User: The target is a DUF5818 domain-containing protein from Polymorphobacter, possibly just one domain: MPCSTHHSLKGRLVATRHGFALDTDSGGRWRLDITDPHAATWLVSKQVVVTGPRAGVDLLEVDMITLPD
The starting binder is an antibody Fv: VH: QVQLVQSGAEVKKPGASVKVSCKASGYTLKYSAVHWVRQAPGQGLEWMGRINPQSGETKYAPRLQDRVTMTRDTSTSTVYMELSSLRSEDTAVYYCASYYRRLSYWGQGTTVTVSS VL: DVVMTQSPLSLPVTLGQPASISCKSSQSVVFSNGKTYLNWFQQRPGQSPRRLIYQVSNRAPGVPDRFSGSGSGTDFTLKISRVEAEDVGVYYCLQITLDPYLFGQGTRLEIK

This is the structural model for those sequences.
Amino acid sequence: MPCSTHHSLKGRLVATRHGFALDTDSGGRWRLDITDPHAATWLVSKQVVVTGPRAGVDLLEVDMITLPD
Amino acid sequence: QVQLVQSGAEVKKPGASVKVSCKASGYTLKYSAVHWVRQAPGQGLEWMGRINPQSGETKYAPRLQDRVTMTRDTSTSTVYMELSSLRSEDTAVYYCASYYRRLSYWGQGTTVTVSS
Amino acid sequence: DVVMTQSPLSLPVTLGQPASISCKSSQSVVFSNGKTYLNWFQQRPGQSPRRLIYQVSNRAPGVPDRFSGSGSGTDFTLKISRVEAEDVGVYYCLQITLDPYLFGQGTRLEIK
């Protein structure tokens, strides 16, 4: 697995008028670049784990979104 | 070495059902939707539906929703697509597809032939 | 349902020359978040499809930079700056903004 830019973040998935975001448990918000919106829509408002490389300040290119349990 | 491996070719009569499997290897199949797409001979691609392997939630193409059922078995990292009341126009190659690390992974395809 | 219309349906191209494929939707494919989830796929002869472009203009990992996508609203374009022999196949646009997901009818690219 690539490890130098790969992130794993836990938080609440939110849908905004400007895209998807993750409200992390620490209180920050990451913007999410998601390739399949309908795969993400099922998880809006739920606690999730999001993985993928960082693509900018507070921007994550999403490889996957999973339920923590 | 992520792969989606589908079950083998099927020959069916009109009115029968077919169930195609799609097994992930190289990672645990529970993190993203699995899609089914079919392609009749000489034709384009038709999206059939998707399943969330973790929850089991499905969404089907309206043309097929009365005849298609998608299920999963998380213990074997396998999803299934079942198409009932088969007709000759269901003759096609059936693909499963999923995402991992922003790549799309497609199964090798399963040829289903419906003929009397 | 949204109709996705590709043109041309057949595209003979001289090796090393550019190619351009159009995809038009019958209605806007902009998601409520302002994003457009328009993909391009390549299917080489006898193979499963592979994704080339996602979200209009982003190349999937491993896709050569001679492939580019553009467009907005209802009009989208896939370009190949210099066609190579390995580019032979059928190219499909796919919108995943609205259910059901809908493919264009395909554009067959051949070397003439």
How does it sit?

Reply: The heavy chain (HC) and light chain (LC) surround the target's T35–D36 loop and the helix running from P37 to W42. HC loops also reach target strand residues, including E61, D63 and M64, while LC CDR1 meets target G19 and F20. Numbering is sequential along each chain, not an antibody scheme. All structures and binding effects here are computed, not measured.

User: LC F31, in CDR1, rests against target F20 and P37. Which way does LC F31→E move binding?

Reply: Downward: predicted binding deteriorates. The mutant has no reliable pose, so the reason is uncertain, but a charged carboxylate probably suits this nonpolar patch less than a ring does.

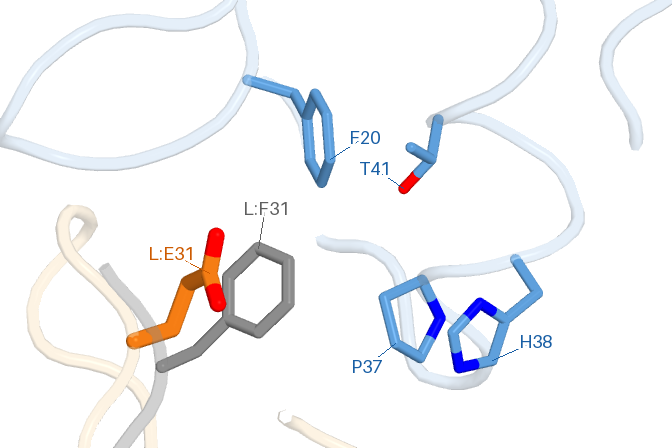
LC F31→E near target F20, P37, H38 and T41, with the old side chain gray, the new one orange and the target blue. Here and below, any dashes link polar atoms that lie close in one sampled model; the text follows the consensus of the predictions, so the two can differ.

User: HC Y99, in CDR3, lies against target D36. Is HC Y99→T worth it?

Reply: Not for binding; little change is expected. Threonine only grazes target T35. HC H35 and LC Y101 lose their hydrogen bonds to target D36, but LC Y101 gains one to target H38, so rearranged contacts may compensate.

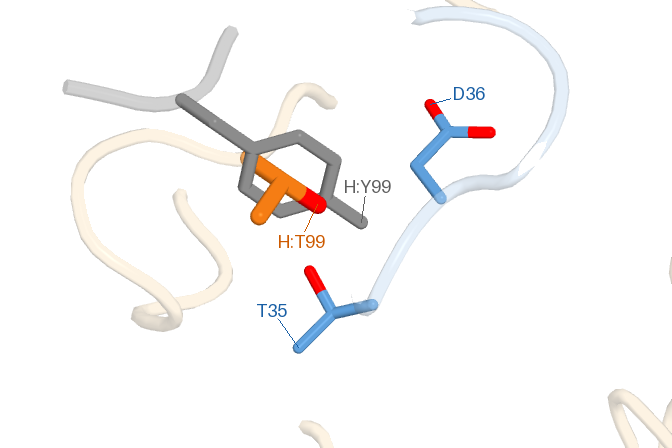
HC Y99→T beside target T35 and D36.

User: LC Y37, in CDR1, leans on target P37. Does LC Y37→R do anything to binding?

Reply: Yes, it is predicted to weaken it greatly, leaving no trustworthy pose. Aromatic rings stack well against proline, and a flexible, charged arginine is probably a poor substitute.

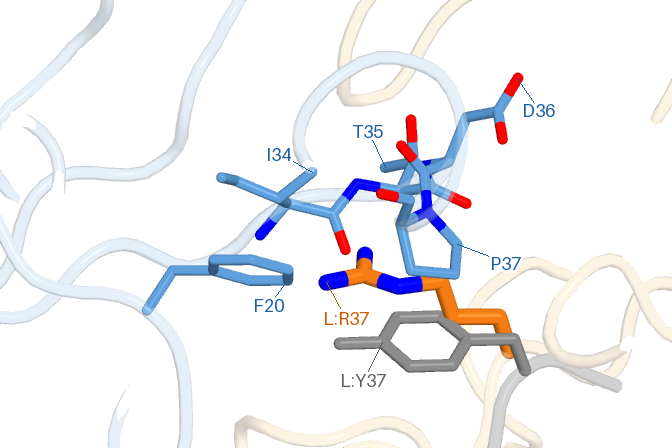
LC Y37→R overlaid on the parent sequence's pose, with target F20 and I34 through P37.

User: LC Y54, in the framework, contacts target T35. Is LC Y54→A an improvement?

Reply: No; predicted binding is about the same. Alanine hardly reaches target T35, which suggests the ring contributes little there.

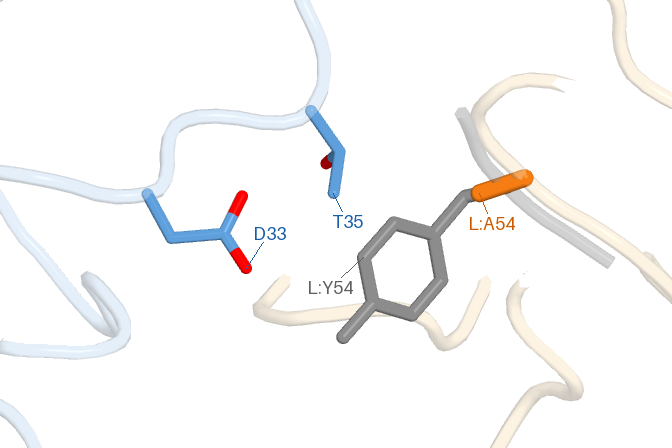
LC Y54→A near target D33 and T35.

User: LC Y101, in CDR3, hydrogen-bonds to target D36 and presses against target H38. How would LC Y101→R change the interaction?

Reply: It would be expected to weaken it, and the mutant's placement is uncertain. Arginine could in principle pair with the aspartate, so the tyrosine's shape and packing may matter more than charge.

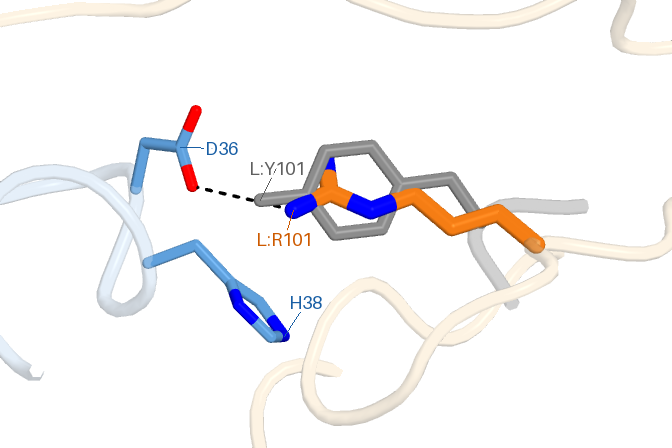
LC Y101→R beside target D36 and H38.

User: Back to LC F31, on target F20 and P37. True or false: with LC F31→T, the binder no longer binds as well as the parent sequence.

Reply: True, it is predicted to bind less well, again without a dependable pose. Both a charged and a small neutral replacement fall short, pointing to the loss of the large nonpolar ring.

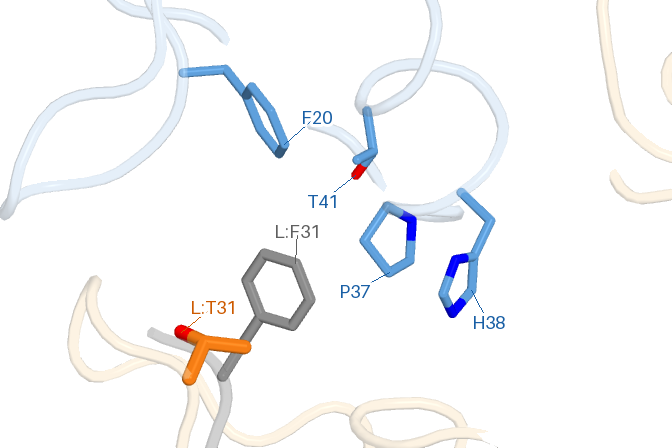
LC F31→T near target F20, P37, H38 and T41.

User: LC P100, in CDR3, has no stable contact with the target. In which direction does LC P100→G shift binding?

Reply: Upward: predicted binding improves, and this mutant becomes the parent sequence. Glycine only brushes target H38, but HC H35 now packs against that histidine, HC R50 hydrogen-bonds to it, and LC R51 bonds to target T35. Hydrogen bonds from LC I96 to target H38 and LC Y101 to target D36 disappear. Removing the rigid proline may let the chains settle differently around the helix.

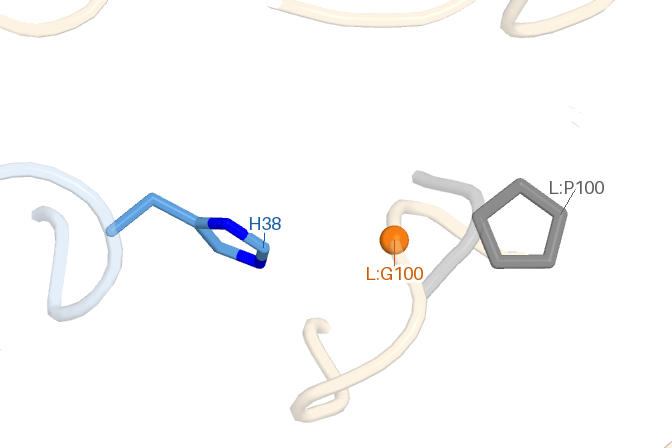
LC P100→G beside target H38.

User: HC S55, in CDR2, sits against target W42. Is HC S55→A worth making?

Reply: Probably, yes. A large gain in binding is predicted, and the mutation joins the parent sequence. Alanine still touches target W42, HC E57 now packs there too, and HC N52 gains hydrogen bonds to target W42 and the H38 backbone. A methyl group plausibly suits the indole better than a hydroxyl, letting the loop seat closely.

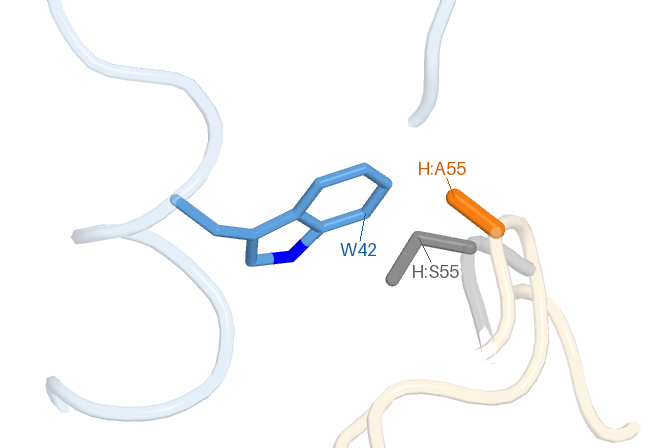
HC S55→A against target W42.

User: HC R101, in CDR3, now packs against target D63 and forms a salt bridge with it. Does HC R101→N affect binding at all?

Reply: Yes, it weakens the modelled binding. Asparagine still touches target D63 but carries no charge, so the missing salt bridge is the likely cost.

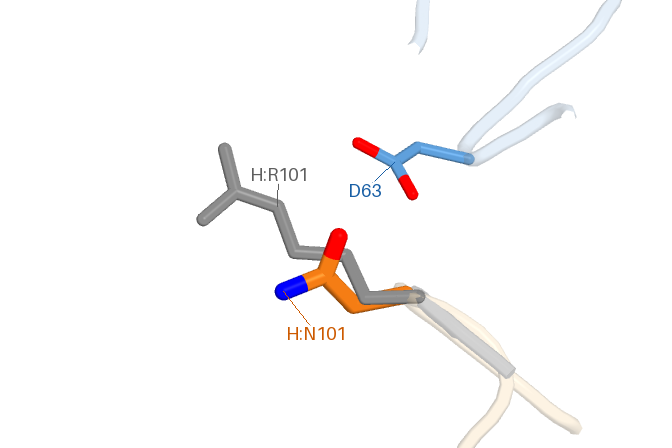
HC R101→N beside target D63.

User: LC N33, in CDR1, touches target G19 and makes a backbone-to-backbone hydrogen bond with it. Does LC N33→G improve binding?

Reply: No; it is predicted to be neither better nor worse. Glycine only skims the target's T16–G19 loop, while LC F31 gains contact with target F20. Either that compensates or the asparagine adds little.

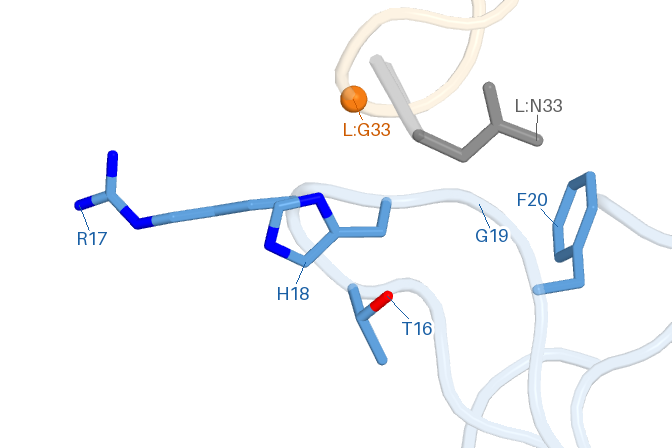
LC N33→G along target T16 through F20.

User: HC N52, in CDR2, packs against target W42 and hydrogen-bonds to it and to the target's H38 backbone. What would HC N52→W do to the interaction?

Reply: It would weaken it sharply, by prediction. Tryptophan touches target W42, L43, T66 and L67 but makes neither hydrogen bond, and HC Q54 loses contact with target W42. Extra nonpolar surface apparently cannot replace a compact polar fit.

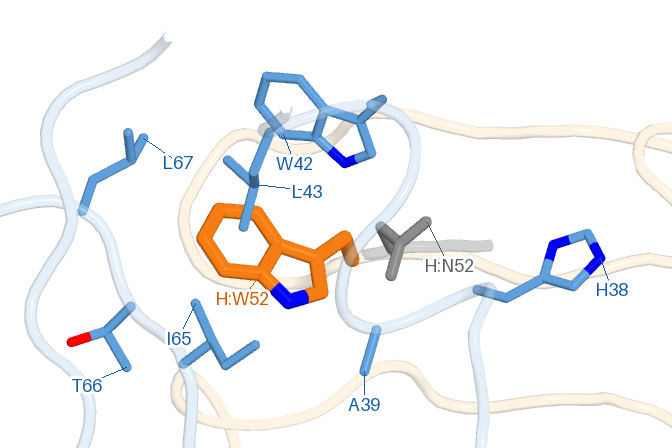
HC N52→W among target H38, W42, L43, T66 and L67.

User: HC L103, in CDR3, has no consistent target contact. True or false: with HC L103→S, binding falls below that of the parent sequence.

Reply: False; it is predicted to bind better, so this mutation is kept too. Serine makes no consistent contact either. HC Y100 trades packing on target M64 for packing and a hydrogen bond at target D63, and HC R101 gains a backbone hydrogen bond to target T35, although HC R101 and HC R102 lose some packing. The benefit seems indirect, perhaps through a reshaped loop.

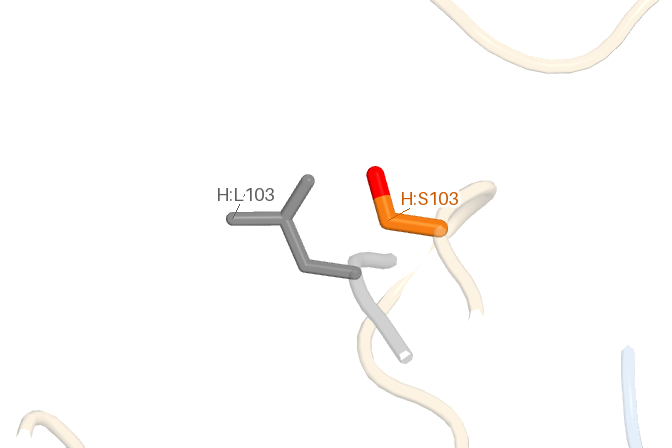
HC L103→S, with no target residue close enough to be drawn.

User: HC Y99 still lies against target D36. Which way does binding go with HC Y99→E?

Reply: Downward: it deteriorates in the prediction. Glutamate hydrogen-bonds to target T35 and still touches D36, but HC Y100 and HC R101 lose their new hydrogen bonds. Since threonine is tolerated here, albeit in an earlier parent sequence, a negative charge beside target D36 is a likelier cause than the missing ring.

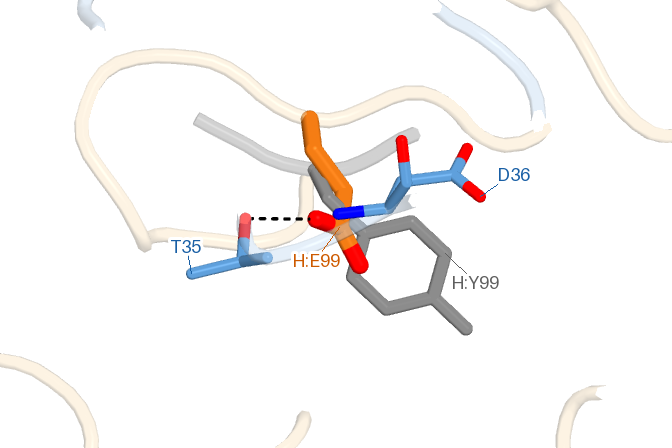
HC Y99→E beside target T35 and D36.

User: Returning to HC N52, with its hydrogen bonds to target W42 and the H38 backbone, is HC N52→R worth trying?

Reply: Probably not; binding is predicted to fall steeply. Arginine keeps the backbone bond and touches target W42, but no longer hydrogen-bonds to it. HC A33 and HC R50 lose packing on the helix, and HC Q54 loses a bond to the target's I65 backbone. Like tryptophan, arginine is probably too large for this spot.

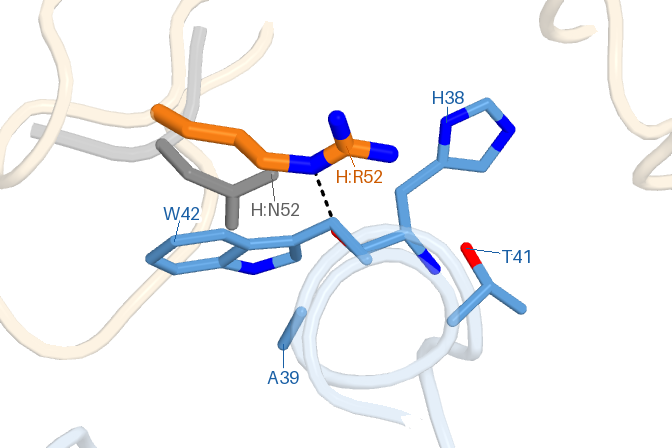
HC N52→R near target H38, A39, T41 and W42.

User: HC R102, in CDR3, forms a salt bridge with target E61. Does HC R102→F make any difference to binding?

Reply: Yes, it is predicted to weaken it severely. Phenylalanine lies against target D33, T35 and E61, a polar, acidic patch whose charge it cannot balance. That probably explains much of the drop, though HC Y100 also loses its hydrogen bond to target D63.

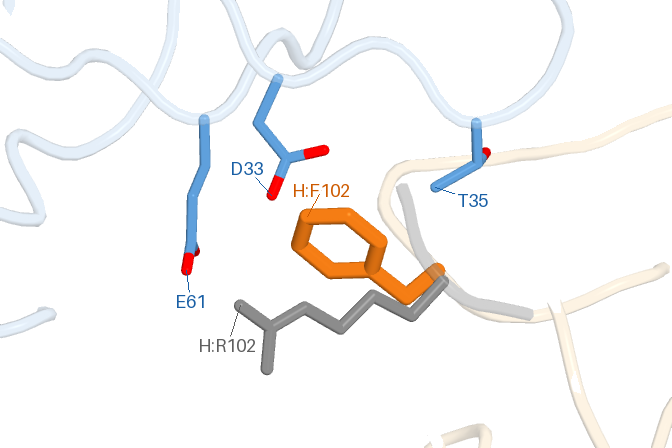
HC R102→F among target D33, T35 and E61.

User: Which design comes out best overall?

Reply: The one carrying LC P100→G, HC S55→A and HC L103→S. It has a confidently modelled interface and far better predicted binding than the start: VH: QVQLVQSGAEVKKPGASVKVSCKASGYTLKYSAVHWVRQAPGQGLEWMGRINPQAGETKYAPRLQDRVTMTRDTSTSTVYMELSSLRSEDTAVYYCASYYRRSSYWGQGTTVTVSS VL: DVVMTQSPLSLPVTLGQPASISCKSSQSVVFSNGKTYLNWFQQRPGQSPRRLIYQVSNRAPGVPDRFSGSGSGTDFTLKISRVEAEDVGVYYCLQITLDGYLFGQGTRLEIK

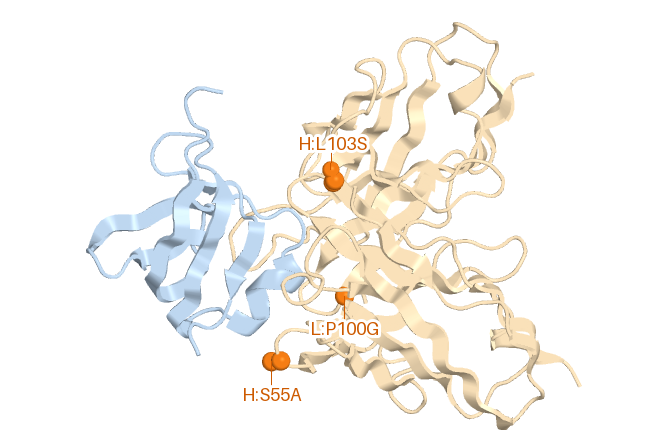
The final complex, with the target pale blue, the binder pale orange and side chains that differ from the start as orange spheres.

User: What does this target want from a binder?

Reply: The predictions favor aromatic rings around the start of the target's helix: LC F31 and LC Y37 at P37, and LC Y101, which initially meets D36 and H38. At target W42 they favor compact residues, with HC N52 supplying hydrogen bonds and HC A55 a small nonpolar surface. Target D63 and E61 are best met by positive charges, from HC R101 and HC R102. Glycine at LC 100 and serine at HC 103 appear to help by repositioning their neighbors, while LC N33 and LC Y54 tolerate trimming.

The predictions argue against bulk at HC 52, an acid beside target D36, uncharged replacements for the two arginines, and charged or small residues in place of the rings at target P37.